Editing an antibody Fv against acyl-CoA-binding protein 2

The target is Saccharomyces acyl-CoA-binding protein 2: MVSQLFEEKAKAVNELPTKPSTDELLELYGLYKQATVGDNDKEKPGIFNMKDRYKWEAWEDLKGKSQEDAEKEYIAYVDNLIAKYSS

The starting Fv, with VH and VL each numbered sequentially, is: VH: EVKLDETGGGLVQPGRPMKLSCVASGFPFDLLIINWVRQSPEKGLEWVAQINNKEDNGETYYSDSVKGRFTISRDDSKSSVYLQMNNLRVEDMGIYYCTGEIFFIAYWGQGTSVTVSS VL: DVVMTQTPLSLPVSLGDQASISCRSSQSLLFRISLKYLRWYLQKPGQSPKVLIYKATNRASGVPDRFSGSGSGTDFTLKISRVEAEDLGVYFCSQKFDNKFTFGGGTKLEIK

The predicted pose of the binder on its target:
Amino acid sequence: MVSQLFEEKAKAVNELPTKPSTDELLELYGLYKQATVGDNDKEKPGIFNMKDRYKWEAWEDLKGKSQEDAEKEYIAYVDNLIAKYSS
Amino acid sequence: EVKLDETGGGLVQPGRPMKLSCVASGFPFDLLIINWVRQSPEKGLEWVAQINNKEDNGETYYSDSVKGRFTISRDDSKSSVYLQMNNLRVEDMGIYYCTGEIFFIAYWGQGTSVTVSS
Amino acid sequence: DVVMTQTPLSLPVSLGDQASISCRSSQSLLFRISLKYLRWYLQKPGQSPKVLIYKATNRASGVPDRFSGSGSGTDFTLKISRVEAEDLGVYFCSQKFDNKFTFGGGTKLEIK
């Protein structure tokens, strides 16, 4: 189960004044799924589902990482993005 | 596999414009992220510009050395990307490669030569 | 901008030797997204660069298993376990940070 701090960071990143880049959004997605679900259990999407395929790969790359570690990394990454986009 | 073919290079005087073209095939064009990368003996490989795929609204990015002088654009109906180069300088000379990226793998064309000389 | 410092500049070898090429980034590539763009290329004479390794460790299709990539943070290595004649050429690394790509200066792998 993810912490209250994790949920607060997820909300904070959605309220950033500048939209994160596509790469940053993919990193957030992968860490979020690894923290909330664990290892990726979905089939690899085909080329006609490009957004889903990139999302799937971002999550798949984290396979084996504990949910606790993914949560910590998610929080740290959000803090980095808040610092980047608040200045 | 993804194939890229650059054209439009040649000899140009400093201060003049030139337009490069890149035609992509072997993969649905609107799904590719396209970059221009140039190579010179003095500076090696240098990234020049990127245009994103259609789903990410074709956003563009430029290296600081070309920002304001170069414009990257795409025409999906022709499976083509263009690099409009204005106010060319001697430091812009080199071989210009078009690269196509998908799933973090990059495919390179054969390059087109740009010579900037008076 | 992130500077990629590549060493050595020239690497003379005999066929069958192990070869090791290093790239060091001027800023740490700690977050996973930065590693996804860490690539190694081979440029053979008269040809354009071709990707050997992407995502720091993944071999591109058709690349023999004698090539391996490793590293994290600031230090990245490409190893060739047994150099063959087809491996000769110039090797480059590259990375992406803050929407900008930068390349290493190249390492020429040549017969001594």

Every structure and binding outcome here is computed, and none comes from measurement.

The first trial makes VH F103L in CDR-H3, where Phe103 lies against target Met50, Arg53 and Tyr54. The predicted interaction gains strength over the starting design, and this variant becomes the baseline, the best design so far. Leu103 touches the same residues and keeps a hydrogen bond from its backbone to target Tyr54. The smaller side chain may fit this helix more easily, though the contacts do not explain the gain.

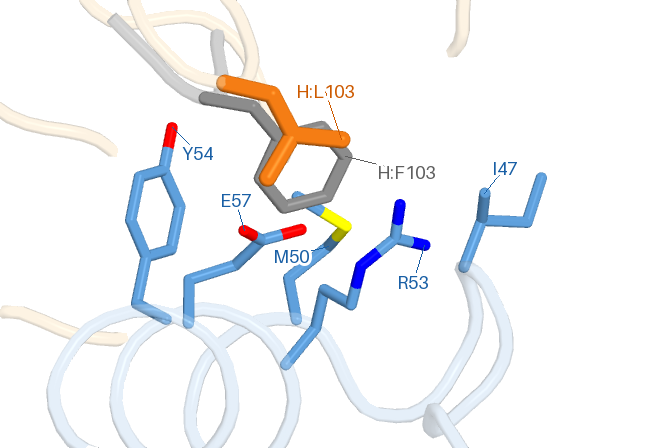
VH F103L is shown with the old side chain in gray, the new one in orange, and target residues including Met50, Arg53 and Tyr54 in blue. These views use one predicted model apiece and draw its polar contacts as dashes; the text goes by what most predictions agree on, which may be fewer bonds.

The second trial makes VL I33K in CDR-L1. Ile33 rests on target Asp23 and Glu27, and its backbone hydrogen-bonds to the latter. Adding this edit is expected to weaken binding, so Ile33 stays. Lysine might seem suited to acidic neighbors, but the variant cannot be placed reliably on the target, which leaves the cause open.

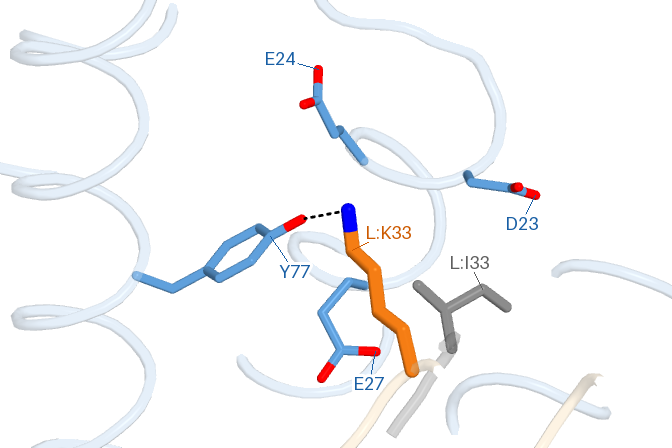
VL I33K is shown with target Asp23, Glu24, Glu27 and Tyr77.

The third trial, VH L103W, replaces the leucine that touches target Met50, Arg53 and Tyr54. The Fv ends up with worse predicted binding, and the edit is dropped. Trp103 keeps those contacts and also reaches target Ile47, but VL Lys55 loses its salt bridge to target Asp61. The bulky ring may win local contact at the expense of fit elsewhere.

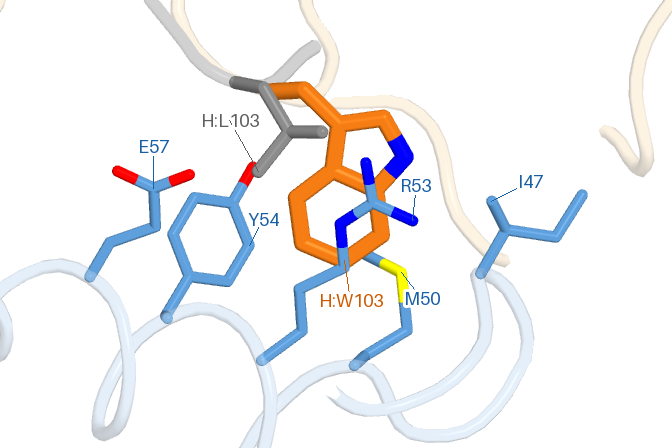
VH L103W is shown with target Ile47, Met50, Arg53 and Tyr54.

The fourth trial, VH L103K, puts a charge in place of the same leucine on the same target helix. Given this edit, binding is expected to diminish, and Leu103 remains. Lys103 touches only target Tyr54 and loses the backbone hydrogen bond. The Fv shifts, gaining polar contacts through CDR-H2 while VH Leu31 and Ile102 leave target Met50. Taken together, the variants suggest that this position favors a hydrophobic side chain of moderate size.

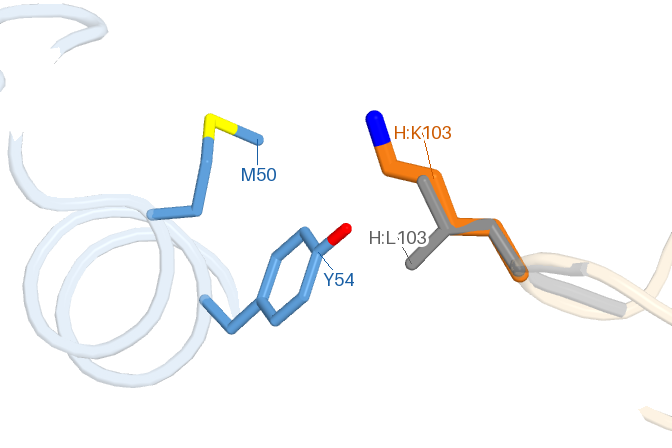
VH L103K is shown with target Met50 and Tyr54, with the old binder laid onto the new pose.

The fifth trial makes VH L31K in CDR-H1, where Leu31 contacts target Met50. Grafting it onto the baseline improves the predicted grip, and it is carried forward. Lys31 still touches target Met50, and now also lies against target Phe48 and hydrogen-bonds to its backbone, although VH Glu55 stops packing against target Lys51. Lysine probably suits this spot because its carbon chain preserves the packing while its amino group reaches a carbonyl in the target loop.

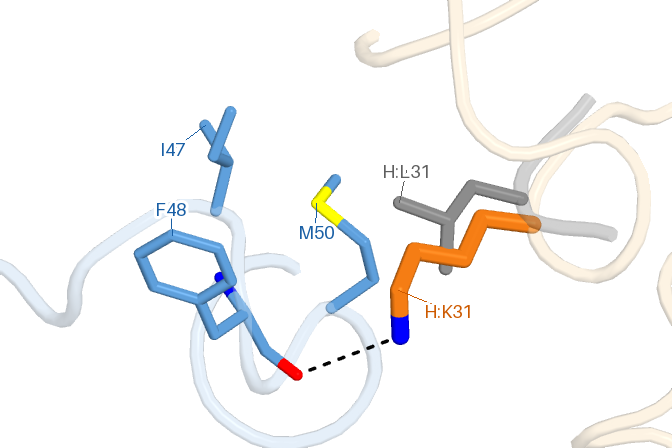
VH L31K is shown with target Ile47, Phe48 and Met50.

The sixth trial combines VL R32A in CDR-L1 with VL F97Y in CDR-L3. Arg32 touches target Leu62, sits near target Lys65 and bonds through its backbone to target Glu27, while Phe97 has no steady contact. The modelled interaction gains strength, and both edits join the baseline. Ala32 keeps the backbone bond, Tyr97 grazes target Asn80, and VL Phe31 gains contact with target Glu27. Relief of repulsion between two positive charges is a plausible reason, but neither edit is tested alone.

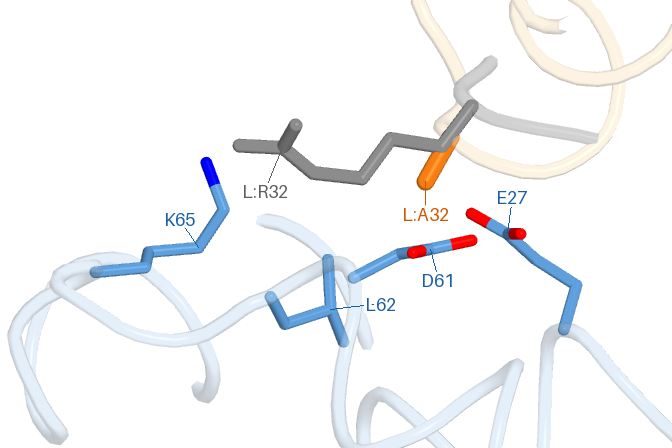
VL R32A is shown with target Glu27, Asp61, Leu62 and Lys65.

The seventh trial makes VH F104L in CDR-H3, where Phe104 leans on target Tyr54. By prediction, this edit should make binding weaker, so it is set aside. Leu104 has no lasting contact with the target, and VL Phe31 loses its contact with target Glu27. Leucine probably lacks the reach and broad face with which a ring meets the tyrosine.

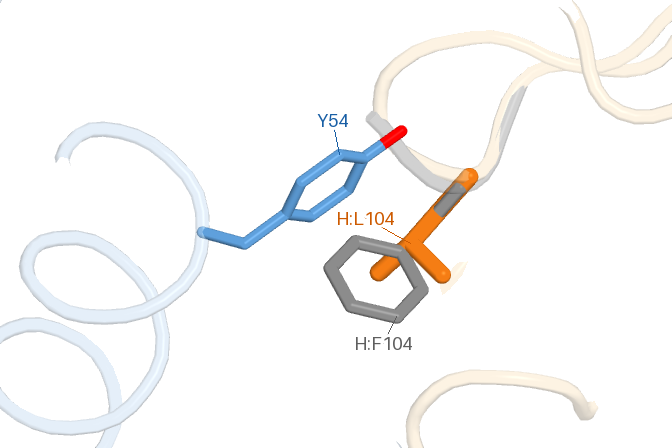
VH F104L is shown with target Tyr54.

The eighth trial makes VH E55D in CDR-H2, where Glu55 hydrogen-bonds to the backbone of target Lys51. The Fv is predicted to bind about as well as before, and the baseline keeps Glu55. The shorter Asp55 only brushes target Met50, and VH Lys31 loses its bond to the backbone of target Phe48. These losses carry no evident cost, which suggests that the two bonds are not decisive here.

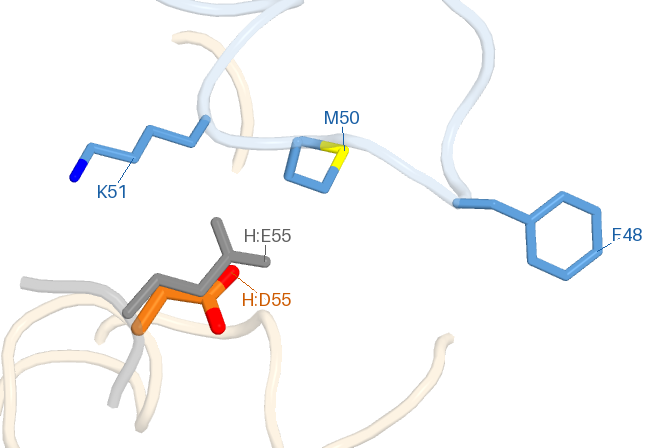
VH E55D is shown with target Phe48, Met50 and Lys51.

The ninth trial combines VH D56F, VH F104Y and VL L30V. Asp56 in CDR-H2 hardly reaches target Thr22 and Lys51, Phe104 contacts target Tyr54, and Leu30 in CDR-L1 has no steady partner on the target. Given these edits, improved binding is expected, and all three are kept. Phe56 settles against target Thr22, Lys51 and Tyr54, and Tyr104 stays on that same tyrosine. Val30 makes no steady contact, and VL Phe31 leaves target Glu27. The new packing at VH position 56 is the most visible explanation, but the credit cannot be assigned to one edit.

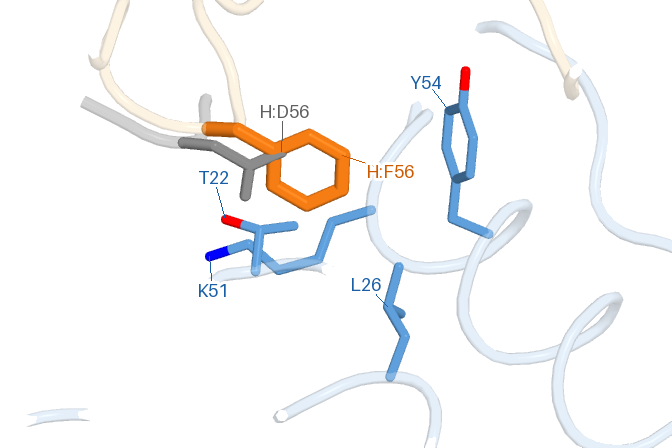
VH D56F is shown with target Thr22, Leu26, Lys51 and Tyr54.

The tenth trial makes VH N53I in CDR-H2, where Asn53 only skims target Tyr54. Grafting it onto the baseline tightens the computed grip, and it is retained. Ile53 lies against target Met50, which VH Leu103 now leaves, and VH Glu59 gains a hydrogen bond to the backbone of target Thr22. A branched hydrophobic side chain is likely a better neighbor for methionine than a polar amide is.

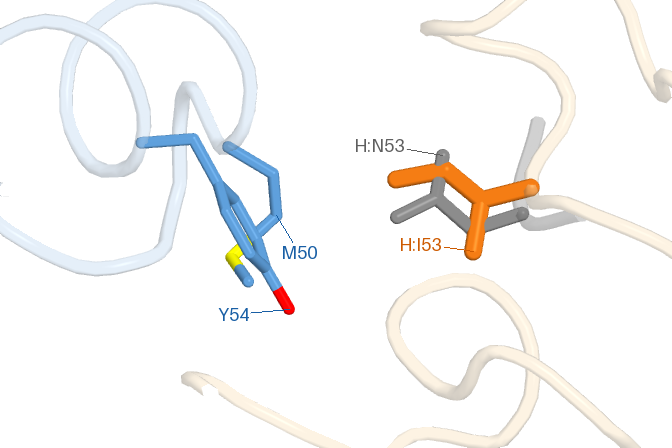
VH N53I is shown with target Met50 and Tyr54.

The eleventh trial, VL I33R, returns to the isoleucine resting on target Asp23 and Glu27. The predicted interaction keeps roughly the strength of the baseline, so Ile33 stays. Arg33 preserves the old contacts, reaches target Leu26, and forms a salt bridge with target Asp23 and a hydrogen bond to its backbone. VL Lys36 gains a bond to the backbone of target Glu57, while VL Phe31 leaves target Asn80. The cost of stripping water from a charge may cancel the new bonds, and might also count against lysine at this position.

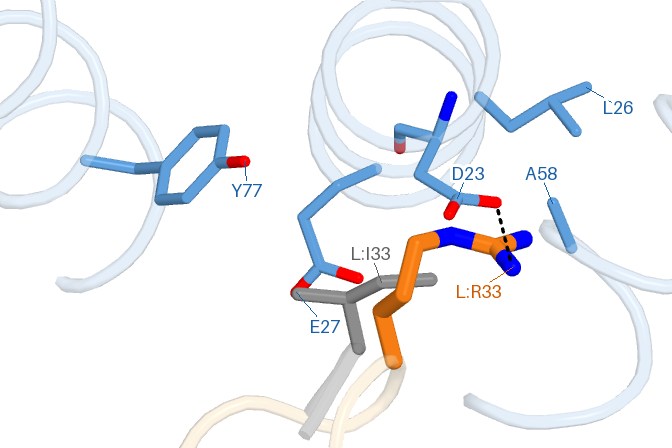
VL I33R is shown with target Asp23, Leu26 and Glu27.

The twelfth trial makes VH E101V in CDR-H3, where Glu101 has only a glancing contact with target Tyr54. Adding this edit is expected to make little difference to binding, and it is not kept. Val101 is just as peripheral, which probably explains the tolerance. Elsewhere, VH Leu103 regains target Met50 and VL Lys36 stops packing against target Asp61.

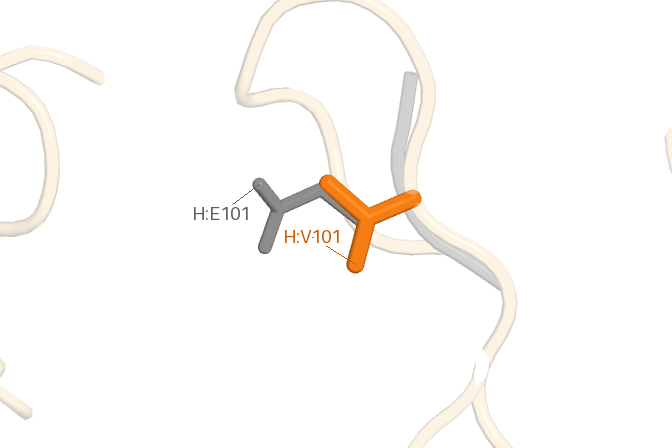
VH E101V is shown with no target residue close enough to be drawn.

The thirteenth trial pairs VH E55L with VH E59R in CDR-H2. Glu55 now touches target Met50 and hydrogen-bonds to the backbone there and at target Lys51, while Glu59 bonds to the backbone and side chain of target Thr22. The Fv ends up with poorer predicted binding, and both glutamates stay. Leu55 touches target Met50 and Lys51 without hydrogen bonds, and Arg59 merely grazes target Pro20, Ser21 and Thr22. VH Leu103 regains target Met50, but VH Lys31, Ile53 and Phe56 each lose an interaction. Since E55D is tolerated, the cost may come from position 59 or from the combined disturbance, but the two edits cannot be separated.

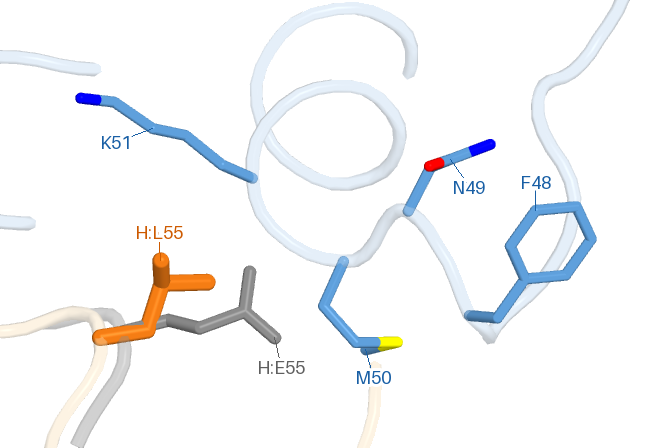
VH E55L is shown with target Phe48, Asn49, Met50 and Lys51.

The fourteenth trial makes VL F31I in CDR-L1, where Phe31 lies against target Tyr77 and Asn80. Given this edit, binding is expected to be essentially unaltered, and the baseline stands. Ile31 gives up both partners and touches target Glu27 instead, so one patch of packing may substitute for another.

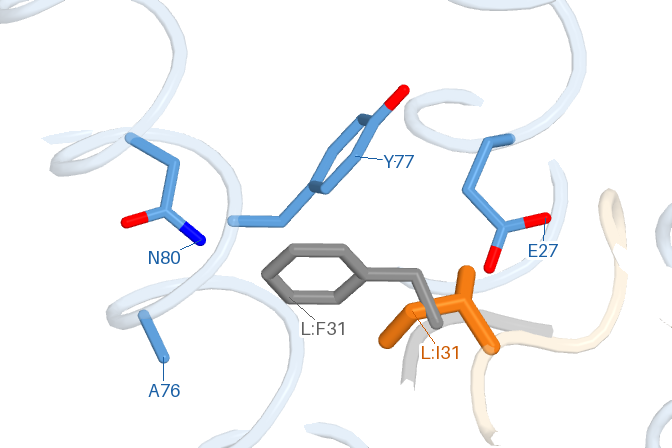
VL F31I is shown with target Glu27, Ala76, Tyr77 and Asn80.

The fifteenth trial, VL F31Y, adds a hydroxyl to the same ring beside target Tyr77 and Asn80. Grafting it onto the baseline leaves the predicted grip about the same, and Phe31 is retained. Tyr31 keeps target Tyr77 but loses target Asn80. Along with the isoleucine variant, this suggests that the position accepts several bulky side chains.

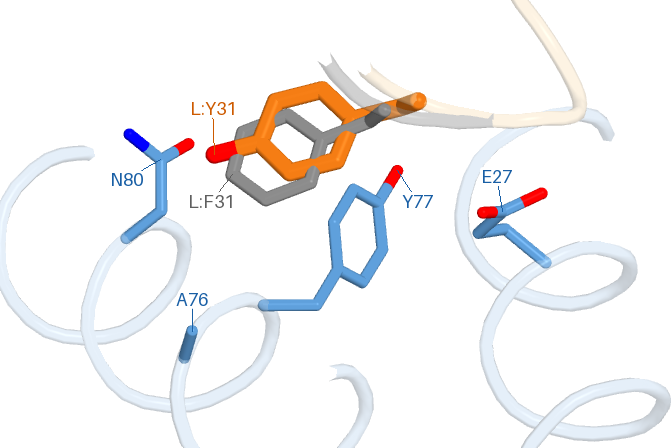
VL F31Y is shown with target Glu27, Ala76, Tyr77 and Asn80.

The best design overall is the baseline set in the tenth trial. It carries VH L31K, N53I, D56F, F103L and F104Y, together with VL L30V, R32A and F97Y. It is predicted to bind far better than the starting Fv, and its interface is modelled with confidence.

Its sequence is: VH: EVKLDETGGGLVQPGRPMKLSCVASGFPFDKLIINWVRQSPEKGLEWVAQINIKEFNGETYYSDSVKGRFTISRDDSKSSVYLQMNNLRVEDMGIYYCTGEILYIAYWGQGTSVTVSS VL: DVVMTQTPLSLPVSLGDQASISCRSSQSLVFAISLKYLRWYLQKPGQSPKVLIYKATNRASGVPDRFSGSGSGTDFTLKISRVEAEDLGVYFCSQKYDNKFTFGGGTKLEIK

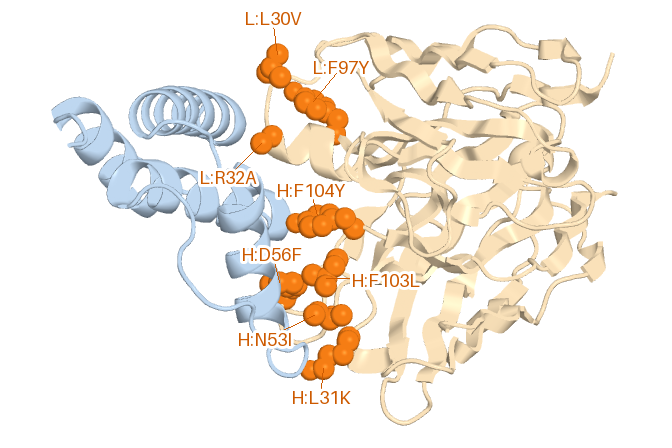
The whole final complex is shown with the target in pale blue, the binder in pale orange, and the side chains that differ from the start as orange spheres.

Against this target, the predictions favor a largely hydrophobic VH surface around target Met50 and Tyr54. That means leucine at VH 103, an aromatic ring at VH 104 and isoleucine at VH 53, with VH Phe56 supported only as part of a group of edits. VH Phe27 and Ile102, neither of which is varied, add packing on target Ile47 and Met50 respectively. Around this patch, the favored design uses long polar side chains that reach the target backbone: VH Lys31 to target Phe48, VH Glu55 to target Met50 and Lys51, and VH Glu59 to target Thr22.

On the VL side, the favored design pairs charges, although these pairs are not tested directly. VL Lys36, Lys55 and Lys96 meet the acidic target residues Asp61, Glu57 and Asp23, and VL Asp98 meets target Lys84. VL Tyr37 hydrogen-bonds to target Asp23, while the backbones of the small VL Ala32 and the hydrophobic VL Ile33 bond to target Glu27. VL 31 and VH 101 tolerate the substitutions tried. The predictions argue against tryptophan or lysine at VH 103, leucine at VH 104, the pairing of VH E55L with E59R, and lysine at VL 33, where even a salt-bridging arginine brings no predicted gain.